# Nanobody substitutions against a Sphingomonas CENP-V/GFA domain protein

The target is a CENP-V/GFA domain-containing protein from an unclassified Sphingomonas: MTSPLSGSCHCGAVRVTIPAAPEYINDCNCSLCMTRGAIWGYFPPAAVTVAGETRNYVRADLPDPSLATHWCAVCGTTTHWLALDPGYDRMGGNMRLFDPADYAAVEIRPVDGRSWEG

The starting binder is a nanobody, numbered sequentially along its chain: QVQLVESGGGLVQAGGSLRLSCAASGFTDDGRITYWYRQAPGKEREWVAAISGYTGTTRYADSVKGRFTISRDNAKNTVYLQMNSLKPEDTAVYYCNVIDGIIIFFGGGYWGQGTQVTVSA

A model of the two together, with the target as the first chain:
């Protein structure tokens, strides 16, 4: 039996609730992920609740962008990403919003996203 | 390295059937979503169908519902598009497109080279 986990942005205005610790965490070194300070756990969007107002960014430099990254409208903390296709049933939660103890046993996978940037 | 290879295209008479395959290799993320798109000459690329590697959920464009079925064989790492009751309007190059949790940040996903489907009257 697992209990939902709750995480919050710095100021508390945005709360993210996930059904359990993720299967793994991707720690990507691309410029977007690094400058946001985000590490990503993956979930079906229907299983995640995001309460509070966020702003988002869709990469304008890409001809066919696939997701938007989100941050708290008040404090700027990066919270999650959502696919632009509403039928895509995977999203990312920024695990830094959660107590490190909540994901202490979770495998963290380095991802060389910088090599994808060209 | 990631590769996608489409196959199964060809020439078929209206009312006939074809099964397209999208064979994938080199992925490290098993939670992929696979899309089929098609593009007829002089037209924009059009979404056809999708299947989730996470949930198994399938979706179809209205123009193909009831005629096309998307499925997957995880052991062969292959997604299929069964195309029945084919119409001349289905003539196009068919592409598979795969998005995983890494490529989604960079847009577009992985694309195969395409396979031609021609439906004659």
């Amino acid at each position: 039996m697992t209990s939902p986990l709750s995480g919050s942005c710095h100021c508390g205005a945005v709360r993210v609730t996930i059904p359990a610790a993720p299967e793994y965490i991707n720690d990507c070194n691309c410029s977007l992920c690094m400058t946001r300070g985000a590490i990503w756990g993956y979930f079906p969007p229907a299983a995640v609740t995001v309460a509070g107002e966020t702003r988002n960014y869709v990469r304008a430099d890409l001809p066919d962008p696939s997701l938007a990254t989100h941050w708290c409208a008040v404090c700027g903390t990066t919270t999650h990403w959502l696919a632009l296709d509403p039928g895509y049933d995977r999203m990312g939660g920024n695990m830094r919003l959660f107590d490190p103890a909540d994901y202490a046993a979770v495998e963290i996978r380095p991802v060389d996203g910088r090599s994808w940037e060209g | 390295q990631v590769q996608l290879v489409e196959s199964g295209g060809g020439l078929v008479q209206a009312g006939g059937s074809l099964r397209l395959s999208c064979a994938a290799s080199g992925f490290t993320d098993d939670g992929r979503i696979t899309y089929w798109y098609r593009q007829a000459p002089g037209k924009e690329r059009e979404w056809v169908a999708a299947i989730s590697g996470y949930t198994g959920t399938t979706r179809y464009a209205d123009s193909v519902k009831g005629r096309f079925t998307i499925s997957r064989d995880n052991a062969k790492n292959t997604v299929y598009l069964q195309m029945n009751s084919l119409k001349p309007e289905d003539t196009a190059v068919y592409y598979c497109n795969v998005i995983d949790g890494i490529i989604i940040f960079f847009g577009g996903g992985y694309w195969g080279q395409g396979t031609q489907v021609t439906v004659s009257a």

The binder's CDR3 loop lies across a largely hydrophobic target surface that includes Leu67, Trp81, Tyr88 and Trp116. CDR1 and CDR2 meet the target's charged Asp85, Asp89 and Arg90. All structures and outcomes here come from computational prediction of the interface, not from measurement.

Substitutions are always in the binder. Each mutant is built from and compared with the running best, initially the starting design.

## I99P and G101D

Problem: How do I99P and G101D, both in CDR3, affect binding?

Solution: Predicted binding is reduced. Asp101 gains a salt bridge to target Arg90 and replaces binder Asp29 in hydrogen bonding to target Tyr24. Pro99 still touches target Tyr88, but binder Thr55 loses target Asp89. Proline's rigidity may distort the loop.

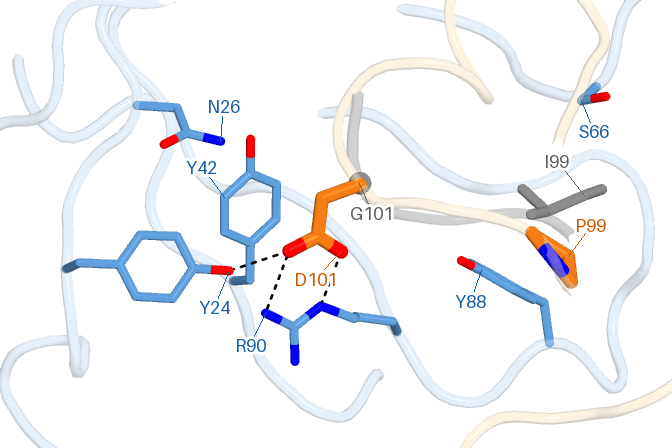
G101D and I99P near Tyr24, Tyr88 and Arg90, with old side chains gray, new ones orange and target residues blue. Only one of the repeated predictions is pictured each time, with dashes for its possible hydrogen bonds; the description keeps to bonds found in a majority of the models.

## Y35I and I102M

Problem: What follows from Y35I in CDR1 with I102M in CDR3?

Solution: Predicted binding is sharply reduced, and the mutant cannot be placed reliably. Isoleucine cannot make Tyr35's hydrogen bond to target Asp85, and flexible methionine may fit target Val111 and Trp116 less snugly than Ile102.

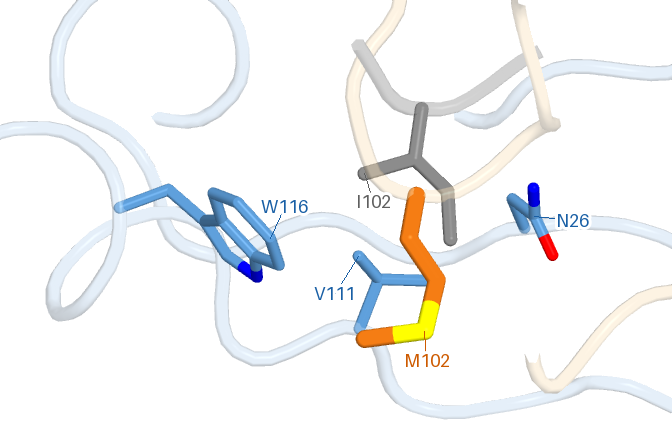
I102M beside target Val111 and Trp116.

## I104V and G108L

Problem: What do I104V and G108L do in CDR3?

Solution: They reduce predicted binding and leave the pose uncertain. Ile104 nestles among target Ser66, Leu67, Trp81, Ala83 and Tyr88, a space valine may underfill. Leucine could also disturb Gly108's backbone hydrogen bond to target Asp64.

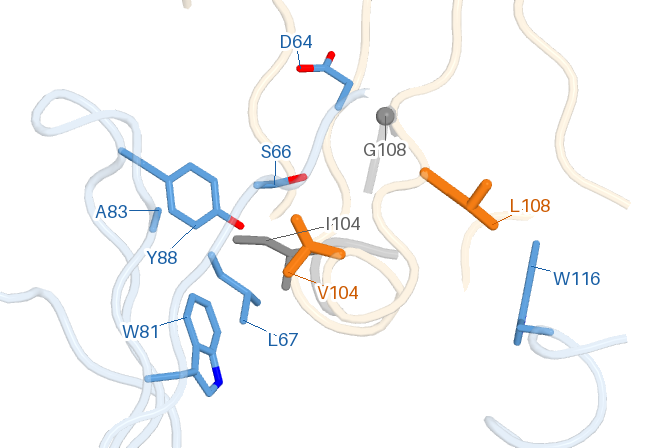
I104V and G108L with target Asp64, Leu67 and Trp81.

## Y54A and I102M

Problem: How does Y54A in CDR2 fare alongside I102M?

Solution: Predicted binding is greatly reduced, with no dependable pose. Alanine removes the ring resting against target Arg90. Both mutants carrying Met102 fall steeply, which casts suspicion on it without isolating it.

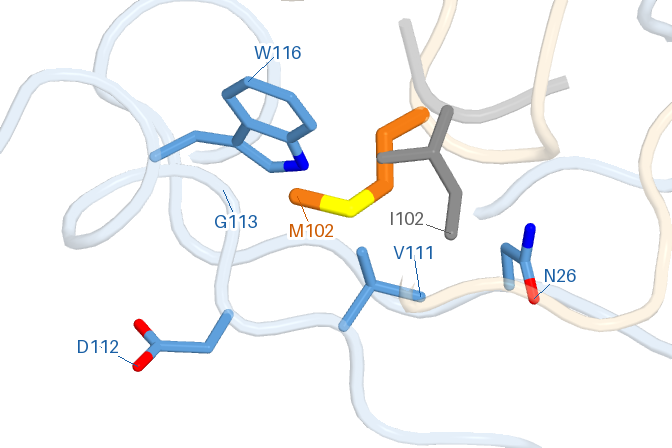
I102M near target Val111, Gly113 and Trp116.

## T55R and F106E

Problem: What happens with T55R in CDR2 and F106E in CDR3?

Solution: Predicted binding is much reduced, and the placement is unclear. Glutamate puts a charge where Phe106 covers target Cys30, Gly113 and Trp116, probably an expensive burial. Arginine may not reproduce Thr55's short-range hydrogen bond to target Asp89.

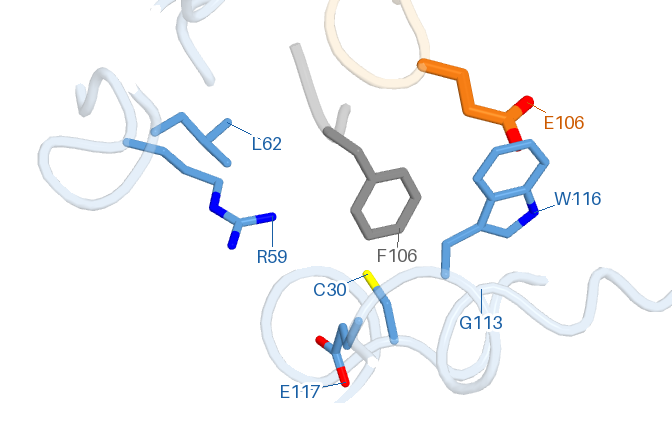
F106E, overlaid on the earlier pose, near target Cys30 and Trp116.

## Y54A and I104V

Problem: What if Y54A and I104V are combined?

Solution: Predicted binding is reduced. The pose is unreliable, but both substitutions plausibly shrink the contact surface, one at target Arg90 and the other around target Leu67 and Trp81.

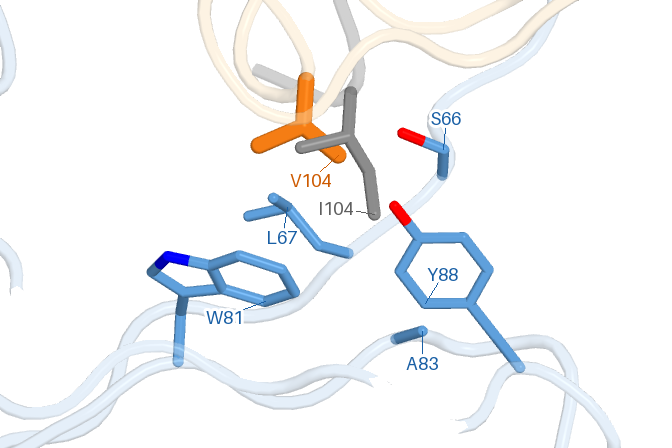
I104V among target Leu67, Trp81 and Tyr88.

## S52L and Y54M

Problem: How does CDR2 respond to S52L and Y54M?

Solution: The pair reduces predicted binding, and no clear pose emerges. Leucine lacks the hydroxyl that Ser52 offers target Asp89, while methionine gives target Arg90 no flat ring to lie against.

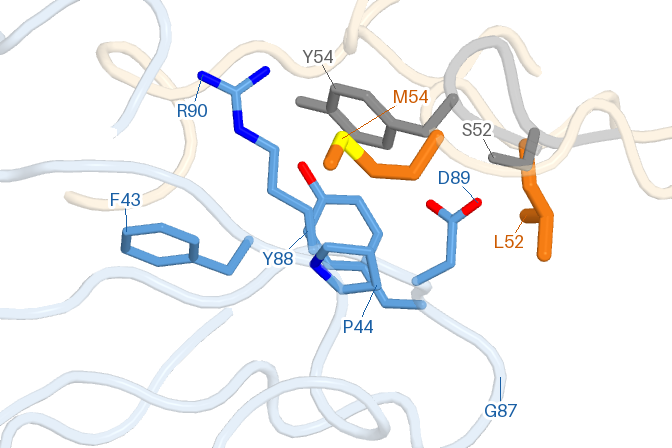
Y54M and S52L beside target Asp89 and Arg90.

## D29A and Y54F

Problem: What is the effect of D29A in CDR1 with Y54F?

Solution: Predicted binding is reduced, with the pose in doubt. Phenylalanine keeps the ring, so the likelier cost is losing Asp29's hydrogen bond to target Tyr24 and salt bridge to target Arg90.

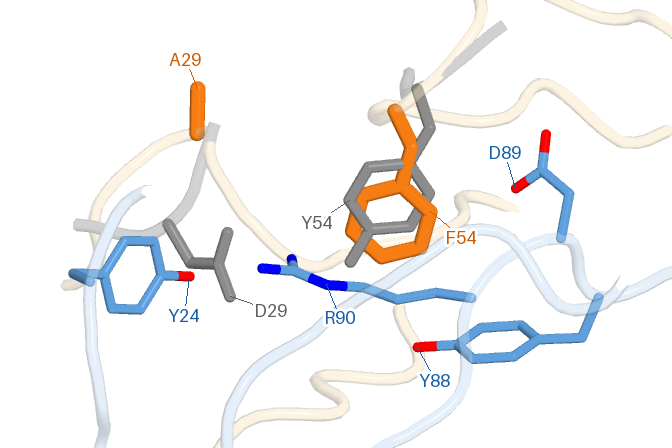
Y54F and D29A with target Tyr24 and Arg90.

## I104W and F105L

Problem: How do the neighboring substitutions I104W and F105L fare?

Solution: Predicted binding is strongly reduced, and the binder finds no convincing position. Tryptophan may overfill Ile104's space. Leucine also offers less surface than Phe105, which touches target Cys33, Trp40, Leu67 and Trp81.

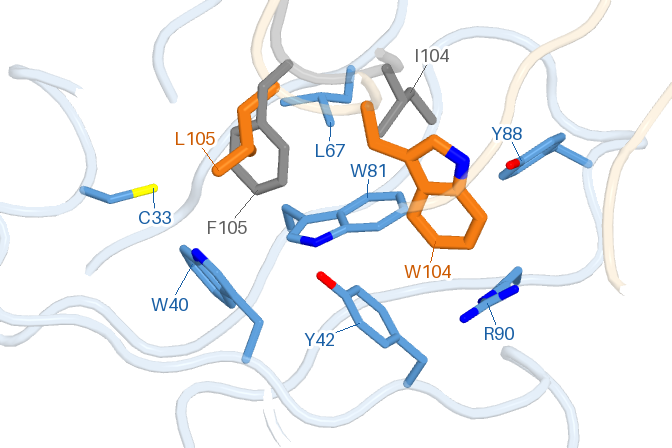
F105L and I104W near target Trp40, Leu67 and Trp81.

## D29P and F105G

Problem: What results from D29P with F105G?

Solution: The result is reduced predicted binding and an unresolved pose. Proline cannot replace Asp29's polar bonds, and glycine would leave Phe105's hydrophobic pocket empty.

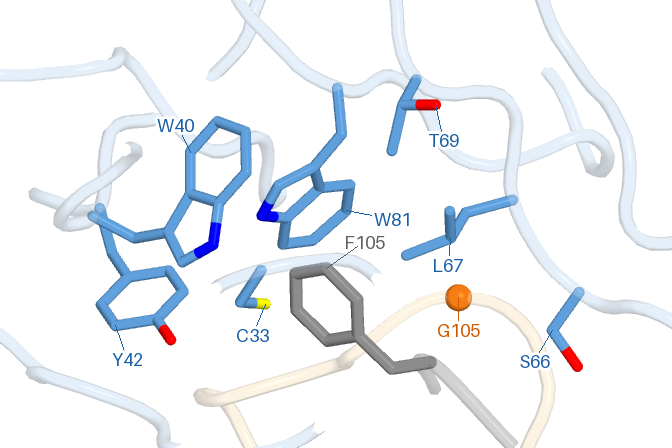
F105G, overlaid on the earlier pose, near target Cys33, Trp40 and Trp81.

## I33Q and G101D

Problem: What does I33Q in CDR1 do together with G101D?

Solution: Predicted binding is greatly improved, and this mutant becomes the running best. Gln33 retains isoleucine's contact with target Tyr88 and adds a hydrogen bond to target Asp89.

Gly101 offered only a backbone hydrogen bond to target Tyr42. Asp101 rests against that residue and takes over binder Asp29's hydrogen bond to target Tyr24 and salt bridge to target Arg90. G101D accompanies a loss when paired with I99P, so its partner evidently matters.

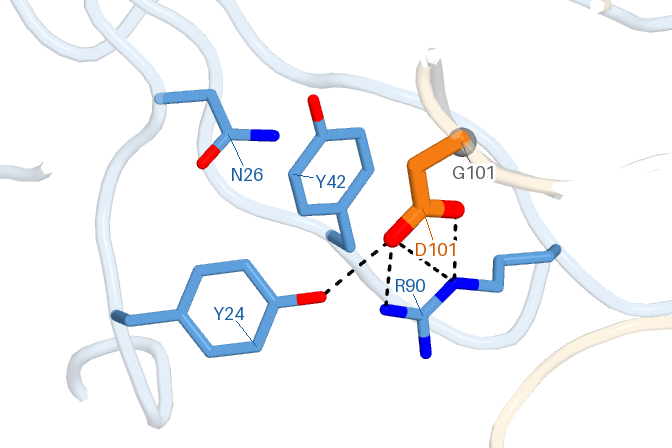
G101D among target Tyr24, Tyr42 and Arg90.

## S52H and F106D

Problem: How do S52H and F106D affect the running best?

Solution: Predicted binding is sharply reduced, without a trustworthy pose. Histidine may crowd target Asp89, and aspartate, like glutamate earlier, probably suits Phe106's hydrophobic surroundings poorly.

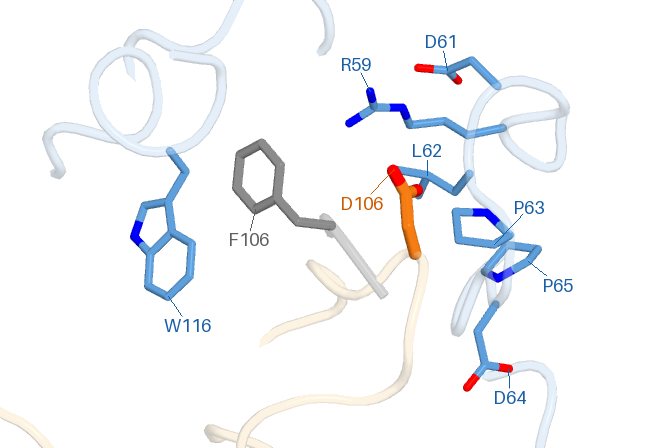
F106D, overlaid on the earlier pose, near target Leu62, Asp64 and Trp116.

## Q33L and F105L

Problem: What happens when Q33L joins F105L?

Solution: Predicted binding is essentially unchanged, so the running best stays. Leu33 keeps target Tyr88 but loses the hydrogen bond to target Asp89. Leu105 touches target Cys28 and Cys33, giving up Trp40, Leu67 and Trp81. Either these losses are cheap or the substitutions offset each other.

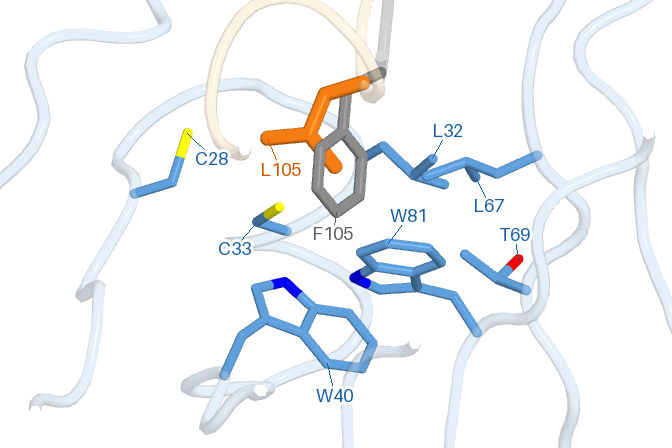
F105L beside target Cys28, Cys33 and Trp81.

## Q33I and D101P

Problem: What follows from Q33I and D101P?

Solution: Predicted binding is heavily reduced. Ile33 cannot hydrogen bond to target Asp89, and Pro101 keeps target Tyr42 but loses Tyr24 and Arg90. Since Leu33 is tolerated in the previous mutant, trading aspartate's charge for a rigid proline is the likelier cause.

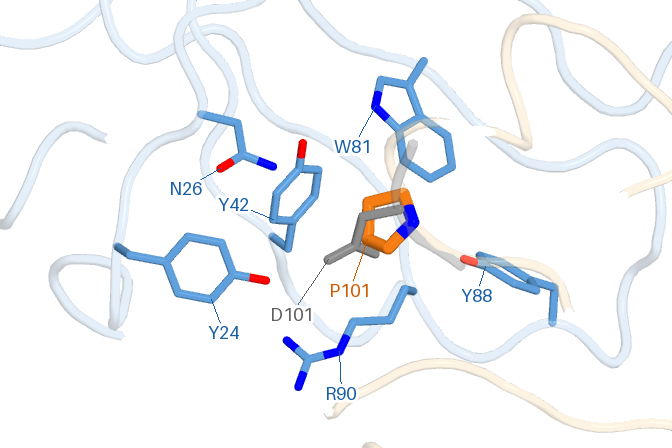
D101P near target Tyr24, Tyr42 and Arg90.

## F105Y and F106M

Problem: How do F105Y and F106M fare in CDR3?

Solution: Predicted binding is about the same, and neither is kept. The pose shifts, with Tyr105 leaving the old pocket for target Cys30, Arg59 and Glu117. Met106 retains only target Trp116. New contacts, including binder Ile99 with target Ser66, may compensate.

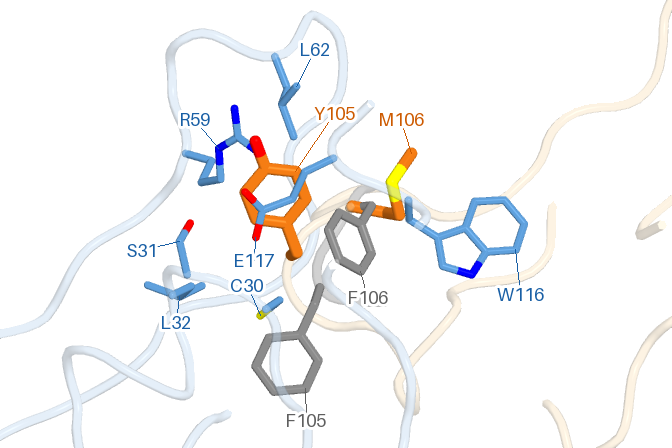
F105Y and F106M with target Cys30, Arg59, Trp116 and Glu117.

## G31D and Y54V

Problem: What does G31D in CDR1 do with Y54V?

Solution: The combination reduces predicted binding. Asp31 turns a glancing contact with target Arg90 into a salt bridge. Val54 still meets Arg90 but loses target Pro44, while binder Asp101 loses target Tyr24 and binder Ile102 loses target Trp116. The extra charge pair apparently cannot cover these losses.

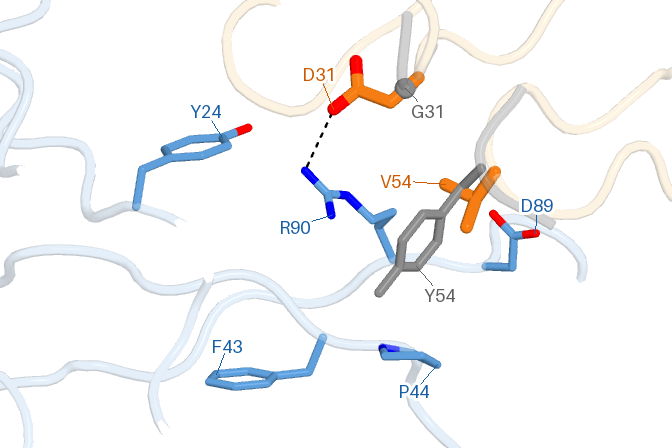
Y54V and G31D near target Pro44 and Arg90.

## Y54W and F105L

Problem: What is the effect of Y54W with F105L?

Solution: Predicted binding is improved, making this the running best. Trp54 gives up target Pro44 and spans target Tyr88 and Arg90, a good setting for a broad aromatic ring. Leu105 again sits against target Cys28 and Cys33. F105L also appears in a neutral mutant, which suggests, without proving, that tryptophan supplies the gain.

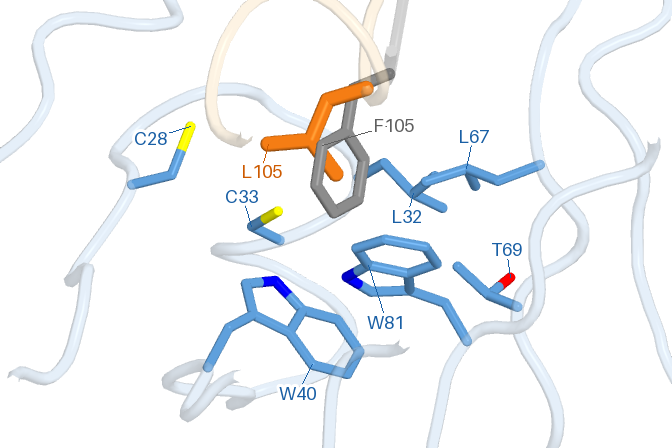
F105L among target Cys28, Cys33 and Leu67.

## I99L and Y110L

Problem: How do I99L and Y110L, at opposite ends of CDR3, fare?

Solution: They improve predicted binding, and the running best now carries both. Leu99 keeps target Tyr88 and also reaches Ser66, whereas Leu110 loses tyrosine's contact with target Trp116. Elsewhere, binder Asp30 gains contact with target Tyr24 and a salt bridge to target Arg109. The loops may settle more favorably, though neither substitution is isolated.

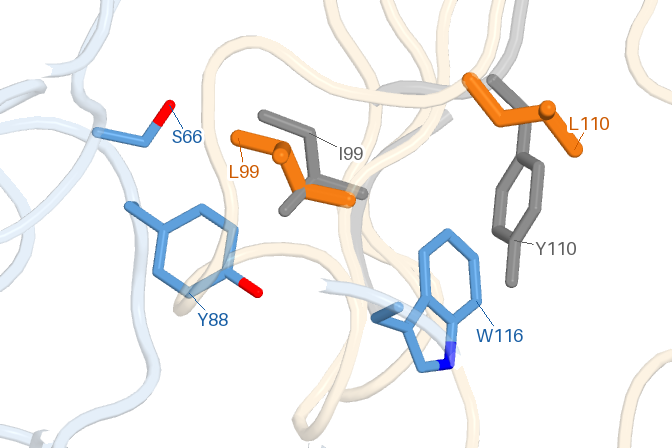
I99L and Y110L with target Ser66, Tyr88 and Trp116.

## W54D and F106L

Problem: What happens with W54D and F106L?

Solution: Predicted binding is sharply reduced. Despite its complementary charge, Asp54 only grazes target Arg90 and loses Tyr88. Leu106 keeps target Trp116 but loses Cys30, Gly113 and Glu117, and binder Asp30's salt bridge disappears. Removing two aromatic rings probably sacrifices too much surface.

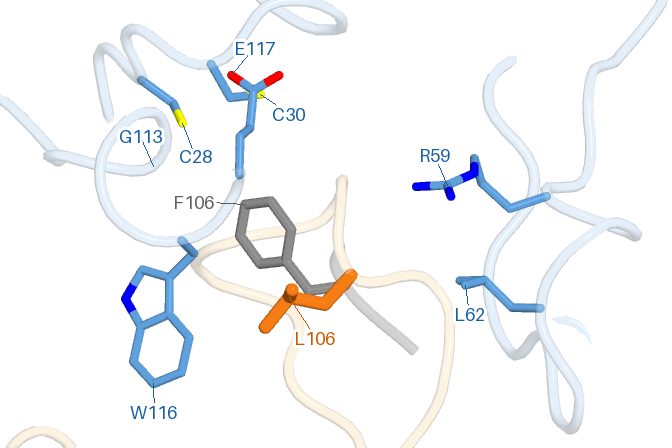
F106L near target Cys30, Gly113, Trp116 and Glu117.

## What this target wants

The overall best design carries I33Q, Y54W, I99L, G101D, F105L and Y110L. Its modelled interface is confident, and its predicted binding is greatly improved over the start: QVQLVESGGGLVQAGGSLRLSCAASGFTDDGRQTYWYRQAPGKEREWVAAISGWTGTTRYADSVKGRFTISRDNAKNTVYLQMNSLKPEDTAVYYCNVLDDIIILFGGGLWGQGTQVTVSA

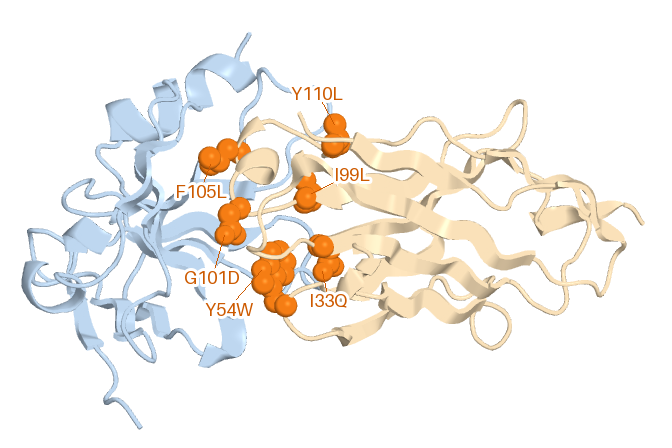
The final complex, with the target pale blue, the binder pale orange and side chains that differ from the start as orange spheres.

The predictions favor a hydrophobic CDR3 core: Ile102 and Ile103 against target Trp116, Ile104 fitted between target Leu67, Trp81 and Tyr88, and Phe106 across target Cys30 and Trp116. Leucine suits binder position 99, while position 105 tolerates leucine, phenylalanine or tyrosine.

Around this core, they favor Asp101 facing target Tyr24 and Arg90, Gln33 against target Tyr88, and a large aromatic at position 54. Binder Ser52 and Thr55 supply small hydroxyl groups to target Asp89, while binder Tyr35 and Arg59 engage target Asp85.

The predictions disfavor acids at binder position 106, resizing Ile104, methionine at 102, nonaromatic residues at 54, bulk at 52 and proline at 99 or 101. Because every mutant pairs two substitutions, these individual preferences remain inferences.